Fitting a minibinder to a DUF4440 domain

The site on this DUF4440 domain-containing protein mixes greasy side chains, charged groups and stretches of exposed backbone. A binder has to cover the nonpolar parts without stranding the polar ones, since a charge or hydrogen-bonding group pulled out of water needs a new partner. Every structure and every effect on binding described here comes from computation, and none has been measured.

The target sequence: MADINDQIEQFFDAYEKRFADGLAGQEVGEDTASAFADFFVEASPMGIIGGKNDQEFRERVPQGYDFYRSIGITKMAIRQLDITELNELHYMVEVYWESFYEKDGQPGSIEFSVIYFLQHLNGALKVFAYITGDEQAVLKERGLV

The 63-residue starting binder: MTLDELTELLREAIRAGDAEAYEAAMQEIEDNVESGKFDKDDPFVKYVLLRFGPNYAKYLPNQ

Predicted starting complex, target first:
């Protein structure tokens, strides 16, 4: 039997693969939606925004990938996971991402982390909240926007 | 107003949970794109329109 840490690692391996597939132009909206609870929260330096796992959410997925391709993002890779069990059902996972880009023929990368909150229920893991940094500021700093 | 100033108003509206302020700032951004004051092909303009769509106002807390 896979322990919960192995299941969480597999969850984020799939998450990383969907990012690669989406950047390559494949439809990943339904698969992306499967990773999220019906209702979820994004927290960041901008504040708190609720999200609903609905058709609008699935339709925004390709728009996001179109944007990231347009500014030169070529790859997203996970460098490290830090898993914390909060209780039997709930896990906090800090994922250290590296985003790779090309700007004016020059390669670069951005390292950042996202803290994901997952519920493990009925054999499924779902993101119900996540905490992220100031994407606008980072993109401006690197000249991508 | 510049796009930078308008995006600061968006951030303030989100932090305050002020849907009316959010919608007003987004409307001005969209009007300026339509008129050509903001270049629709500029990466920052595209980022703002993607990230701060008008539907986000309905998800703001406490308003």
């Amino acid at each position: 039997m896979a322990d919960i840490n192995d299941q969480i690692e597999q969850f984020f391996d799939a998450y990383e693969k969907r990012f690669a597939d989406g950047l390559a132009g494949q439809e990943v909206g339904e698969d992306t939606a499967s990773a999220f609870a019906d209702f979820f929260v994004e927290a960041s330096p901008m504040g708190i925004i609720g999200g609903k796992n609905d058709q609008e959410f699935r339709e925004r997925v390709p728009q996001g990938y179109d944007f990231y391709r347009s500014i030169g993002i070529t790859k997203m890779a996970i460098r490290q996971l830090d898993i914390t069990e909060l209780n039997e059902l709930h896990y906090m996972v800090e994922v250290y991402w590296e985003s790779f880009y090309e700007k004016d023929g020059q390669p670069g990368s951005i390292e950042f982390s996202v803290i994901y909150f997952l519920q493990h229920l009925n054999g499924a893991l779902k993101v119900f909240a996540y905490i992220t940094g100031d994407e606008q500021a980072v993109l401006k700093e690197r000249g991508l926007v | 107003m510049t796009l930078d100033e308008l995006t600061e108003l968006l951030r303030e509206a989100i932090r305050a949970g002020d849907a009316e302020a959010y919608e007003a700032a987004m409307q001005e951004i969209e009007d300026n794109v339509e008129s050509g004051k903001f270049d629709k092909d500029d990466p920052f303009v595209k980022y703002v329109l993607l990230r701060f769509g008008p539907n986000y106002a309905k998800y703001l807390p406490n308003q």

The binder's first helix lies against target Met46, Gly47 and Ile49, and makes salt bridges to target Asp134 and Lys140. Its third helix covers target Phe67 and the stretch from Glu135 to Val145, while its fourth meets target Gly50, Glu56 and Arg60. Each round makes replacements in the running best binder, which changes only when a variant outranks it.

Round 1 tries Leu3→Ile and Tyr59→Trp, and the predicted affinity improves. Position 3 has no lasting contact with the target in either form. In the fourth helix, Tyr59 rests on target Gly50 and shares a backbone hydrogen bond with it; tryptophan gives up that bond but spreads over target Phe39, Gly50, Gly51 and Lys52. Glycines leave room for a broad ring, so this is the likelier cause, though it is not tested alone. Binder Lys46 also gains a hydrogen bond to target Ser70. Both replacements are carried forward.

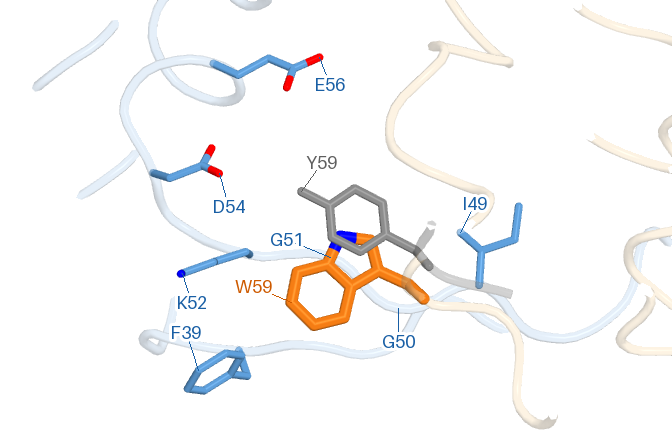
Tyr59→Trp beside target Phe39 and Ile49 to Lys52, with the old side chain gray, the new one orange and target residues blue. In every panel, a dashed line is a polar contact in that particular model; the text follows the consensus of the predictions, so the two can differ.

Round 2 combines Arg11→Tyr, Arg15→Tyr, Leu50→Phe and Pro61→Ala, and is predicted to leave a far poorer binder. The variant cannot be placed reliably on the target. Both arginines normally lie against target Met46, and Arg11 also bonds to target Asp134 and Gln136. Tyrosine cannot supply that salt bridge, and phenylalanine may crowd Leu50's spot by target Gly64, but the blame cannot be divided.

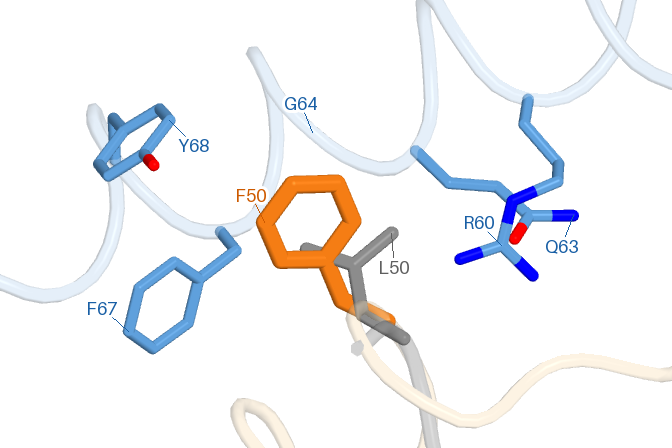
Leu50→Phe near target Gln63, Gly64 and Phe67.

In round 3, Phe44→Pro with Tyr56→Val makes for a worse binder in the model. Phe44, in the third helix, covers target Gln136, Lys140 and Val145, whereas proline reaches only Val145. Position 56 keeps touching target Ile49. Binder Pro43 picks up target Ile71, but the bond to target Ser70 disappears. Losing the ring's coverage at 44 is a plausible cost.

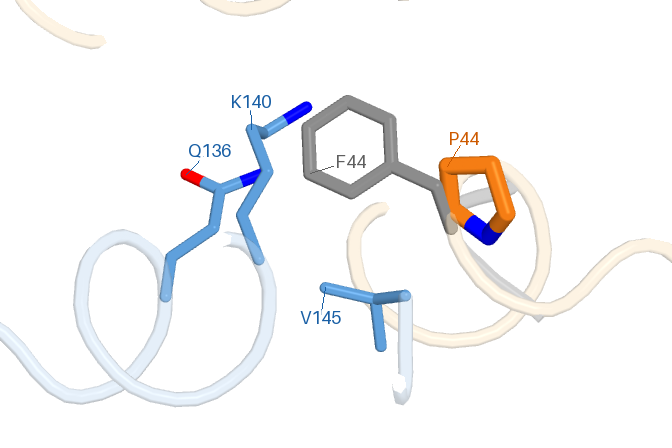
Phe44→Pro with target Gln136, Lys140 and Val145.

Round 4 pairs Thr7→Val with Phe44→Tyr, and predicted binding moves downward. No dependable pose emerges. Thr7, in the first helix, only grazes target Gln136, and valine removes its hydroxyl. Tyrosine adds a hydroxyl to a ring that sits against nonpolar target Val145. Either shift in polarity could matter.

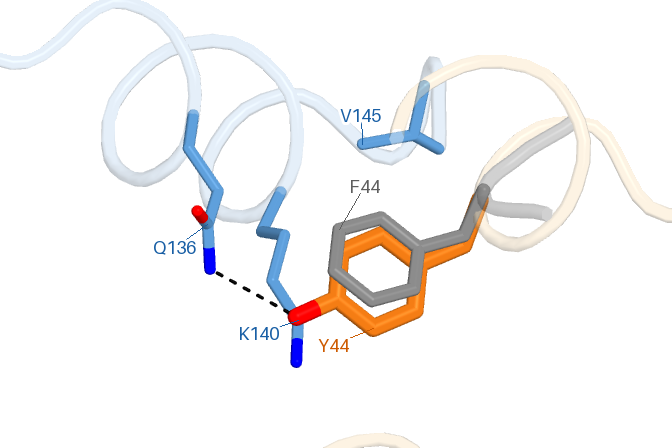
Phe44→Tyr with target Gln136, Lys140 and Val145.

With Phe44→Tyr, Lys46→Val, Leu50→Asn and Gly53→Gln in round 5, the computed affinity declines. The binder shifts on the target. Tyr44 hydrogen-bonds to target Gln136, Val46 touches target Gln63, Asn50 bonds to that same glutamine, and Gln53 reaches target Ile49. However, positions 46 and 50 both leave target Phe67, and the contacts with target Ser70, Leu139 and Lys140 go. The new contacts apparently do not repay these losses.

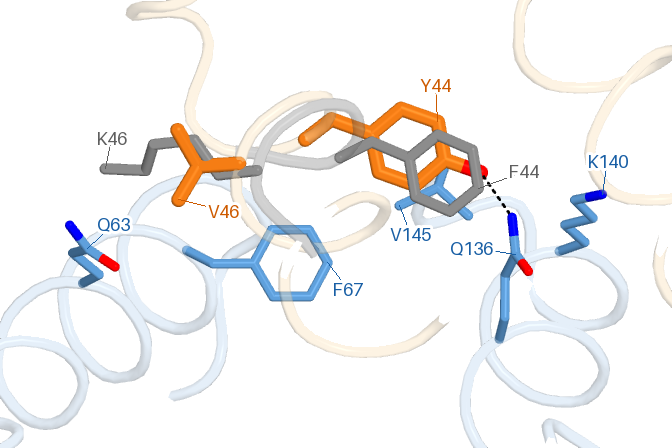
Phe44→Tyr and Lys46→Val near target Gln63, Phe67, Gln136 and Val145, with the old binder laid onto the new pose.

Round 6 brings Tyr47→His and Pro54→Ala, which are expected to leave a poorer binder than the running best. Its placement is uncertain. Pro54 merely brushes target Arg60, but Tyr47, in the third helix, nestles among target Phe67, Glu135, Gln136 and Leu139 and hydrogen-bonds to Glu135 and the Gln136 backbone. The smaller, more polar histidine probably cannot do both jobs.

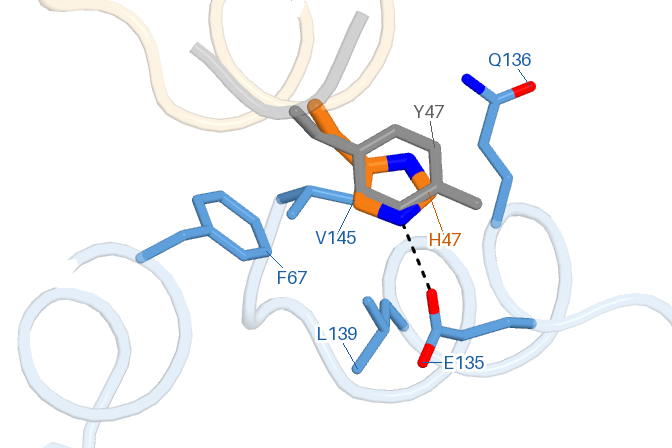
Tyr47→His among target Phe67, Glu135, Gln136 and Leu139.

In round 7, Arg11→Lys, Ile14→Phe, Leu50→Phe and Arg51→Val make for a worse predicted binder. The model finds no convincing arrangement. Ile14, lying on target Met46, Gly47 and Ile49, gains bulk, as does Leu50. Lysine keeps the charge at 11 with fewer hydrogen-bond donors, and valine cannot continue Arg51's salt bridge to target Glu42. Any of these could contribute.

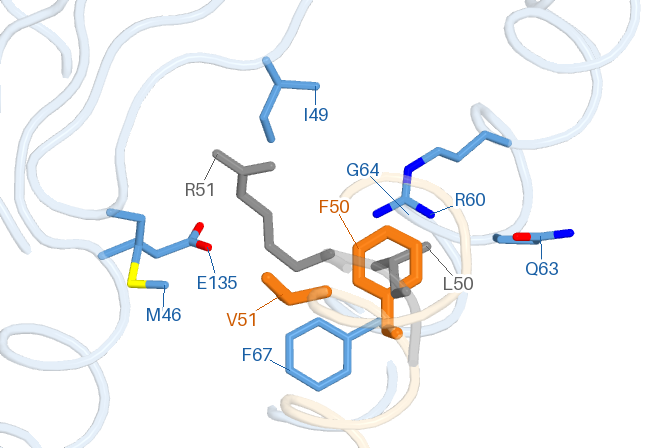
Leu50→Phe and Arg51→Val near target Met46, Gly64, Phe67 and Glu135.

Round 8 tests Lys46→Phe alone, and the modelled direction for binding is downward. Lysine, in the third helix, lays its carbon chain on target Phe67 and hydrogen-bonds to target Ser70. Phenylalanine still touches Phe67 and adds target Asp66, but loses the bond and sets a greasy ring beside an acid. This spot seems to suit a nonpolar stalk with a polar tip.

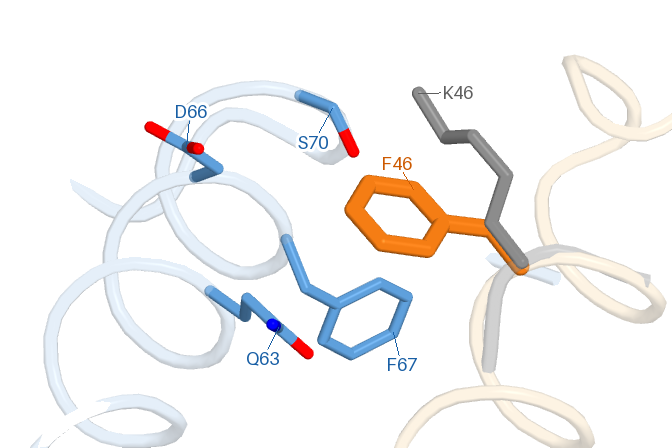
Lys46→Phe near target Asp66, Phe67 and Ser70.

For Asn55→Asp in round 9, the predicted affinity holds about steady. Asn55, in the fourth helix, makes only slight contact with target Glu56, and aspartate puts a like charge close to it. The repulsion seems to cost little, perhaps because water screens it. The running best keeps asparagine.

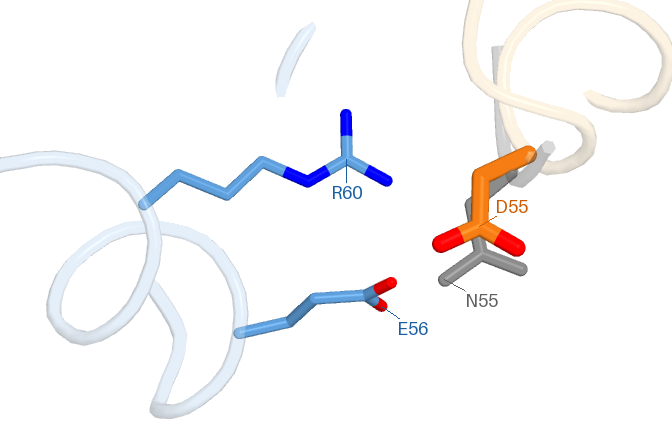
Asn55→Asp near target Glu56 and Arg60.

Round 10 makes Lys37→Glu, Phe44→Tyr, Pro54→Arg and Trp59→Leu, and is predicted to leave a much poorer binder, with no trustworthy pose. Lys37 sits in a loop without a steady target partner. Leucine offers less surface than tryptophan for the target's glycines, arginine at 54 could repel target Arg60, and the ring at 44 again gains a hydroxyl. These effects cannot be separated.

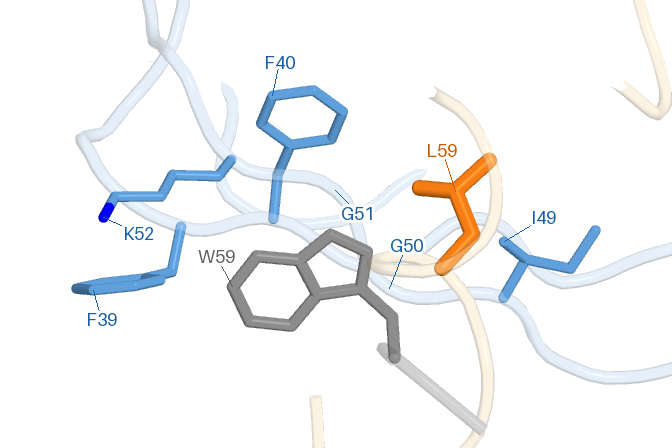
Trp59→Leu near target Phe39, Gly50, Gly51 and Lys52, with the variant laid onto the earlier design's pose.

In round 11, Phe44→Tyr with Asn55→Tyr makes for a worse binder by prediction. The pose is again unresolved. Position 55 trades a small side chain for a large one beside target Glu56. Every variant with Tyr44 has fallen behind, which casts suspicion on the hydroxyl, although it never appears alone.

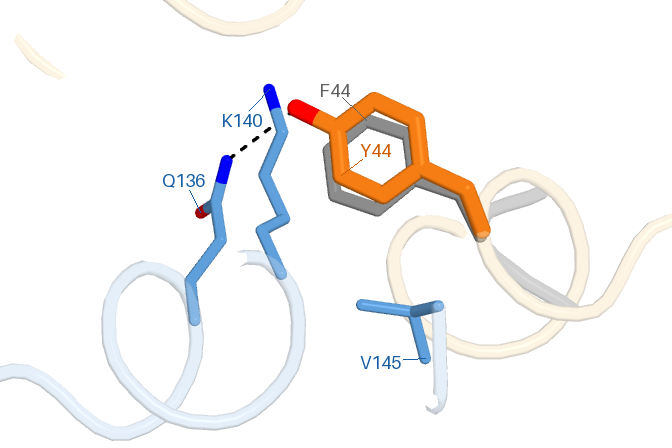
Phe44→Tyr beside target Gln136, Lys140 and Val145.

Round 12 tries Phe44→Leu and Lys46→Tyr, and computed binding heads sharply downward. The binder has no well-defined placement. Leucine is greasy but lacks the flat face that spans target Gln136, Lys140 and Val145, while tyrosine removes the flexible lysine that reaches target Ser70. Disturbing both contacts on one helix may explain the size of the drop.

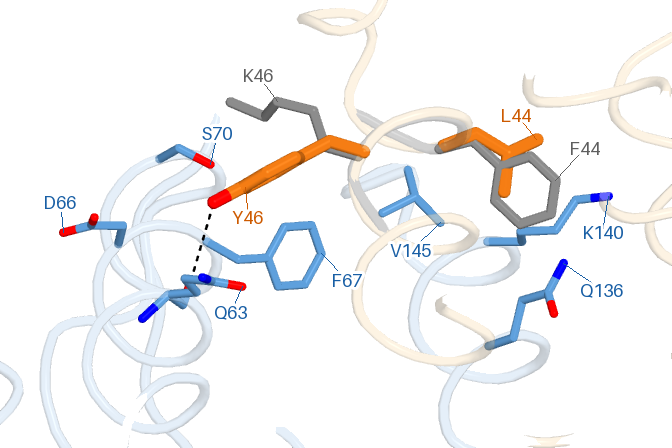
Phe44→Leu and Lys46→Tyr near target Phe67, Ser70, Gln136, Lys140 and Val145.

With Thr7→Asn, Asn32→Ala, Val48→Thr and Tyr56→Val in round 13, the predicted affinity improves. Asn7 turns a glancing contact into a hydrogen bond with target Gln136, a natural pairing of amides, while binder Arg11 loses its own bond there. Val56 still touches target Ile49, and positions 32 and 48 stay off the interface. Binder Trp59 leaves target Phe39. No single replacement can take the credit, but Val56 is evidently tolerable, which points toward Pro44 as the trouble in round 3. All four are carried forward.

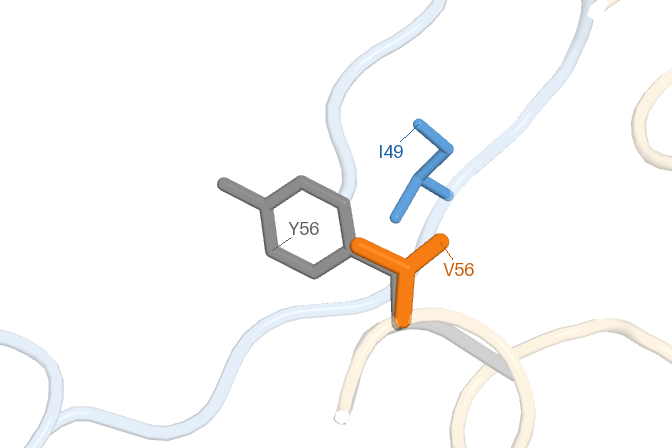
Tyr56→Val beside target Ile49.

Round 14 tests Pro61→Ala alone, and it is predicted to leave a better binder. Proline hardly meets target Ile48, and alanine has no steady contact, so the effect looks indirect. Binder Trp59 gains a hydrogen bond to the backbone of target Ile48 and packing against target Ile49. Binder Asn55 moves from target Glu56 to Arg60, and binder Arg11 leaves target Met46. Removing the rigid proline may let the fourth helix settle differently. Ala61 joins the running best.

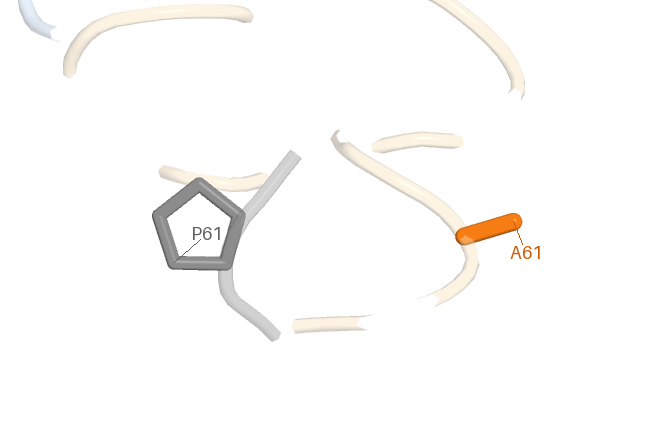
Pro61→Ala with the old binder laid onto the new pose and no target residue close enough to draw.

In round 15, Pro43→Glu makes for a worse modelled binder. Pro43, in the third helix, rests on target Val145. Glutamate keeps that contact and adds target Ile71, but neither can pair with its charge, and binder Lys46 loses its bond to target Ser70. An acid seems poorly suited to this greasy corner.

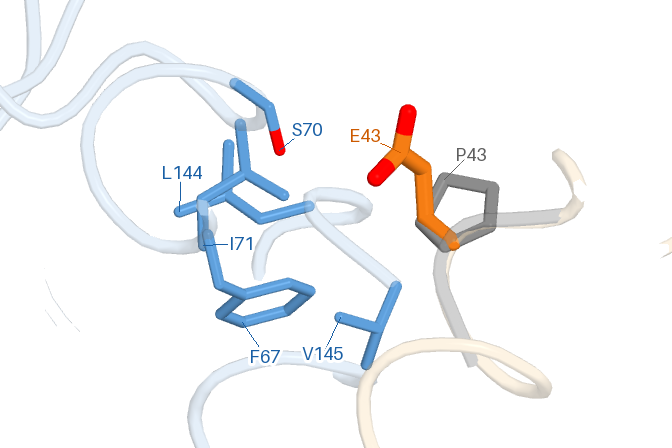
Pro43→Glu near target Ser70, Ile71 and Val145.

Round 16 pairs Arg51→Asn with Trp59→Asn, and predicted binding moves steeply downward. Arg51, in the third helix, bridges target Glu42 and Glu135, while asparagine holds on to nothing. Asn59 touches target Gly50 and bonds to its backbone, but abandons target Ile48 and Ile49. Binder Tyr47 and Leu50 gain hydrogen bonds involving backbone atoms, which apparently cannot offset losing two salt bridges and a large ring.

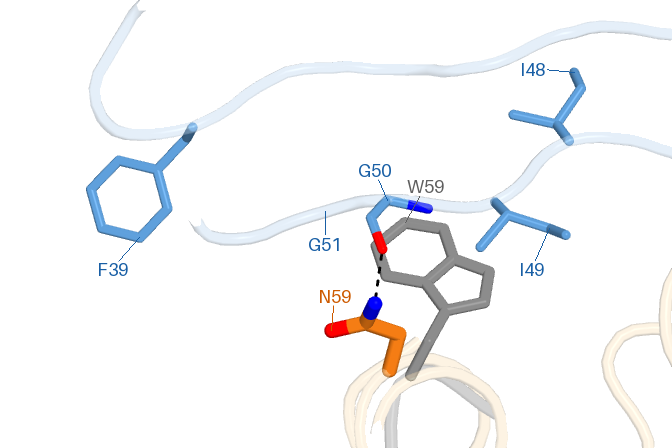
Trp59→Asn beside target Ile48, Ile49 and Gly50.

For Asn7→Lys, Arg15→Val, Tyr47→Leu and Trp59→Gln in round 17, the computed affinity declines severely, and no credible pose remains. All four original residues make hydrogen bonds, to target Gln136, the Pro45 backbone, Glu135 and the Ile48 backbone respectively. Two aromatic rings also vanish, so the damage may well be shared.

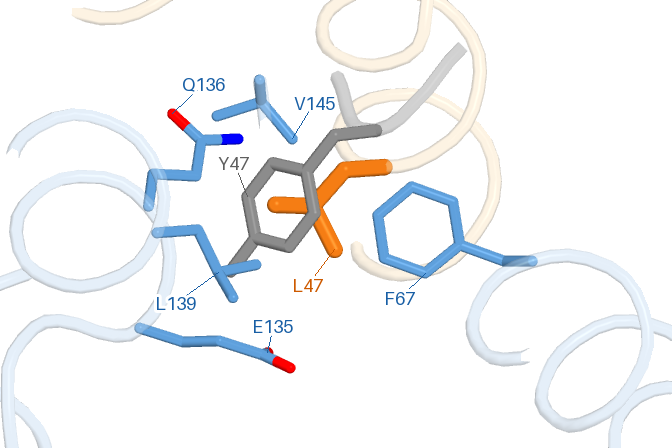
Tyr47→Leu among target Phe67, Glu135, Gln136 and Leu139.

The best design overall is the one from round 14, carrying Leu3→Ile, Thr7→Asn, Asn32→Ala, Val48→Thr, Tyr56→Val, Tyr59→Trp and Pro61→Ala. It is predicted to bind far better than the start, with a confidently modelled interface.

Its sequence: MTIDELNELLREAIRAGDAEAYEAAMQEIEDAVESGKFDKDDPFVKYTLLRFGPNVAKWLANQ

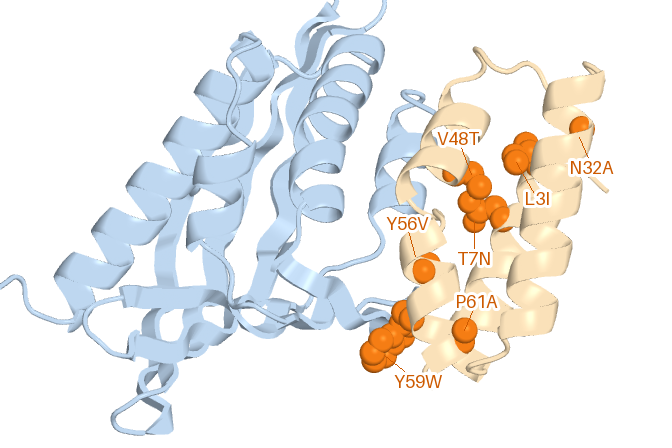
The final complex, with the target pale blue, the binder pale orange and the side chains that differ from the start as orange spheres.

The predictions favor a binder whose third helix keeps Phe44 across target Gln136, Lys140 and Val145, Tyr47 between target Phe67 and Glu135, and Leu50 over target Gly64. Tryptophan suits the target backbone near position 59, with medium aliphatic side chains at 14 and 56 against target Ile49. Around these, the favored design pairs Arg51 with target Glu42 and Glu135, Arg11 with target Asp134, Asp4 with target Lys140 and Lys58 with target Glu56, and takes hydrogen bonds from Asn7 and Arg15. Most of these preferences rest on grouped replacements or on contacts alone.

The single replacements give the firmest guidance: the predictions favor alanine over proline at 61 and lysine over phenylalanine at 46, and accept asparagine or aspartate at 55. They argue against an acid at 43 and, less directly, against altering Phe44, shrinking the rings at 47 and 59, or removing the arginines that meet the target's acids.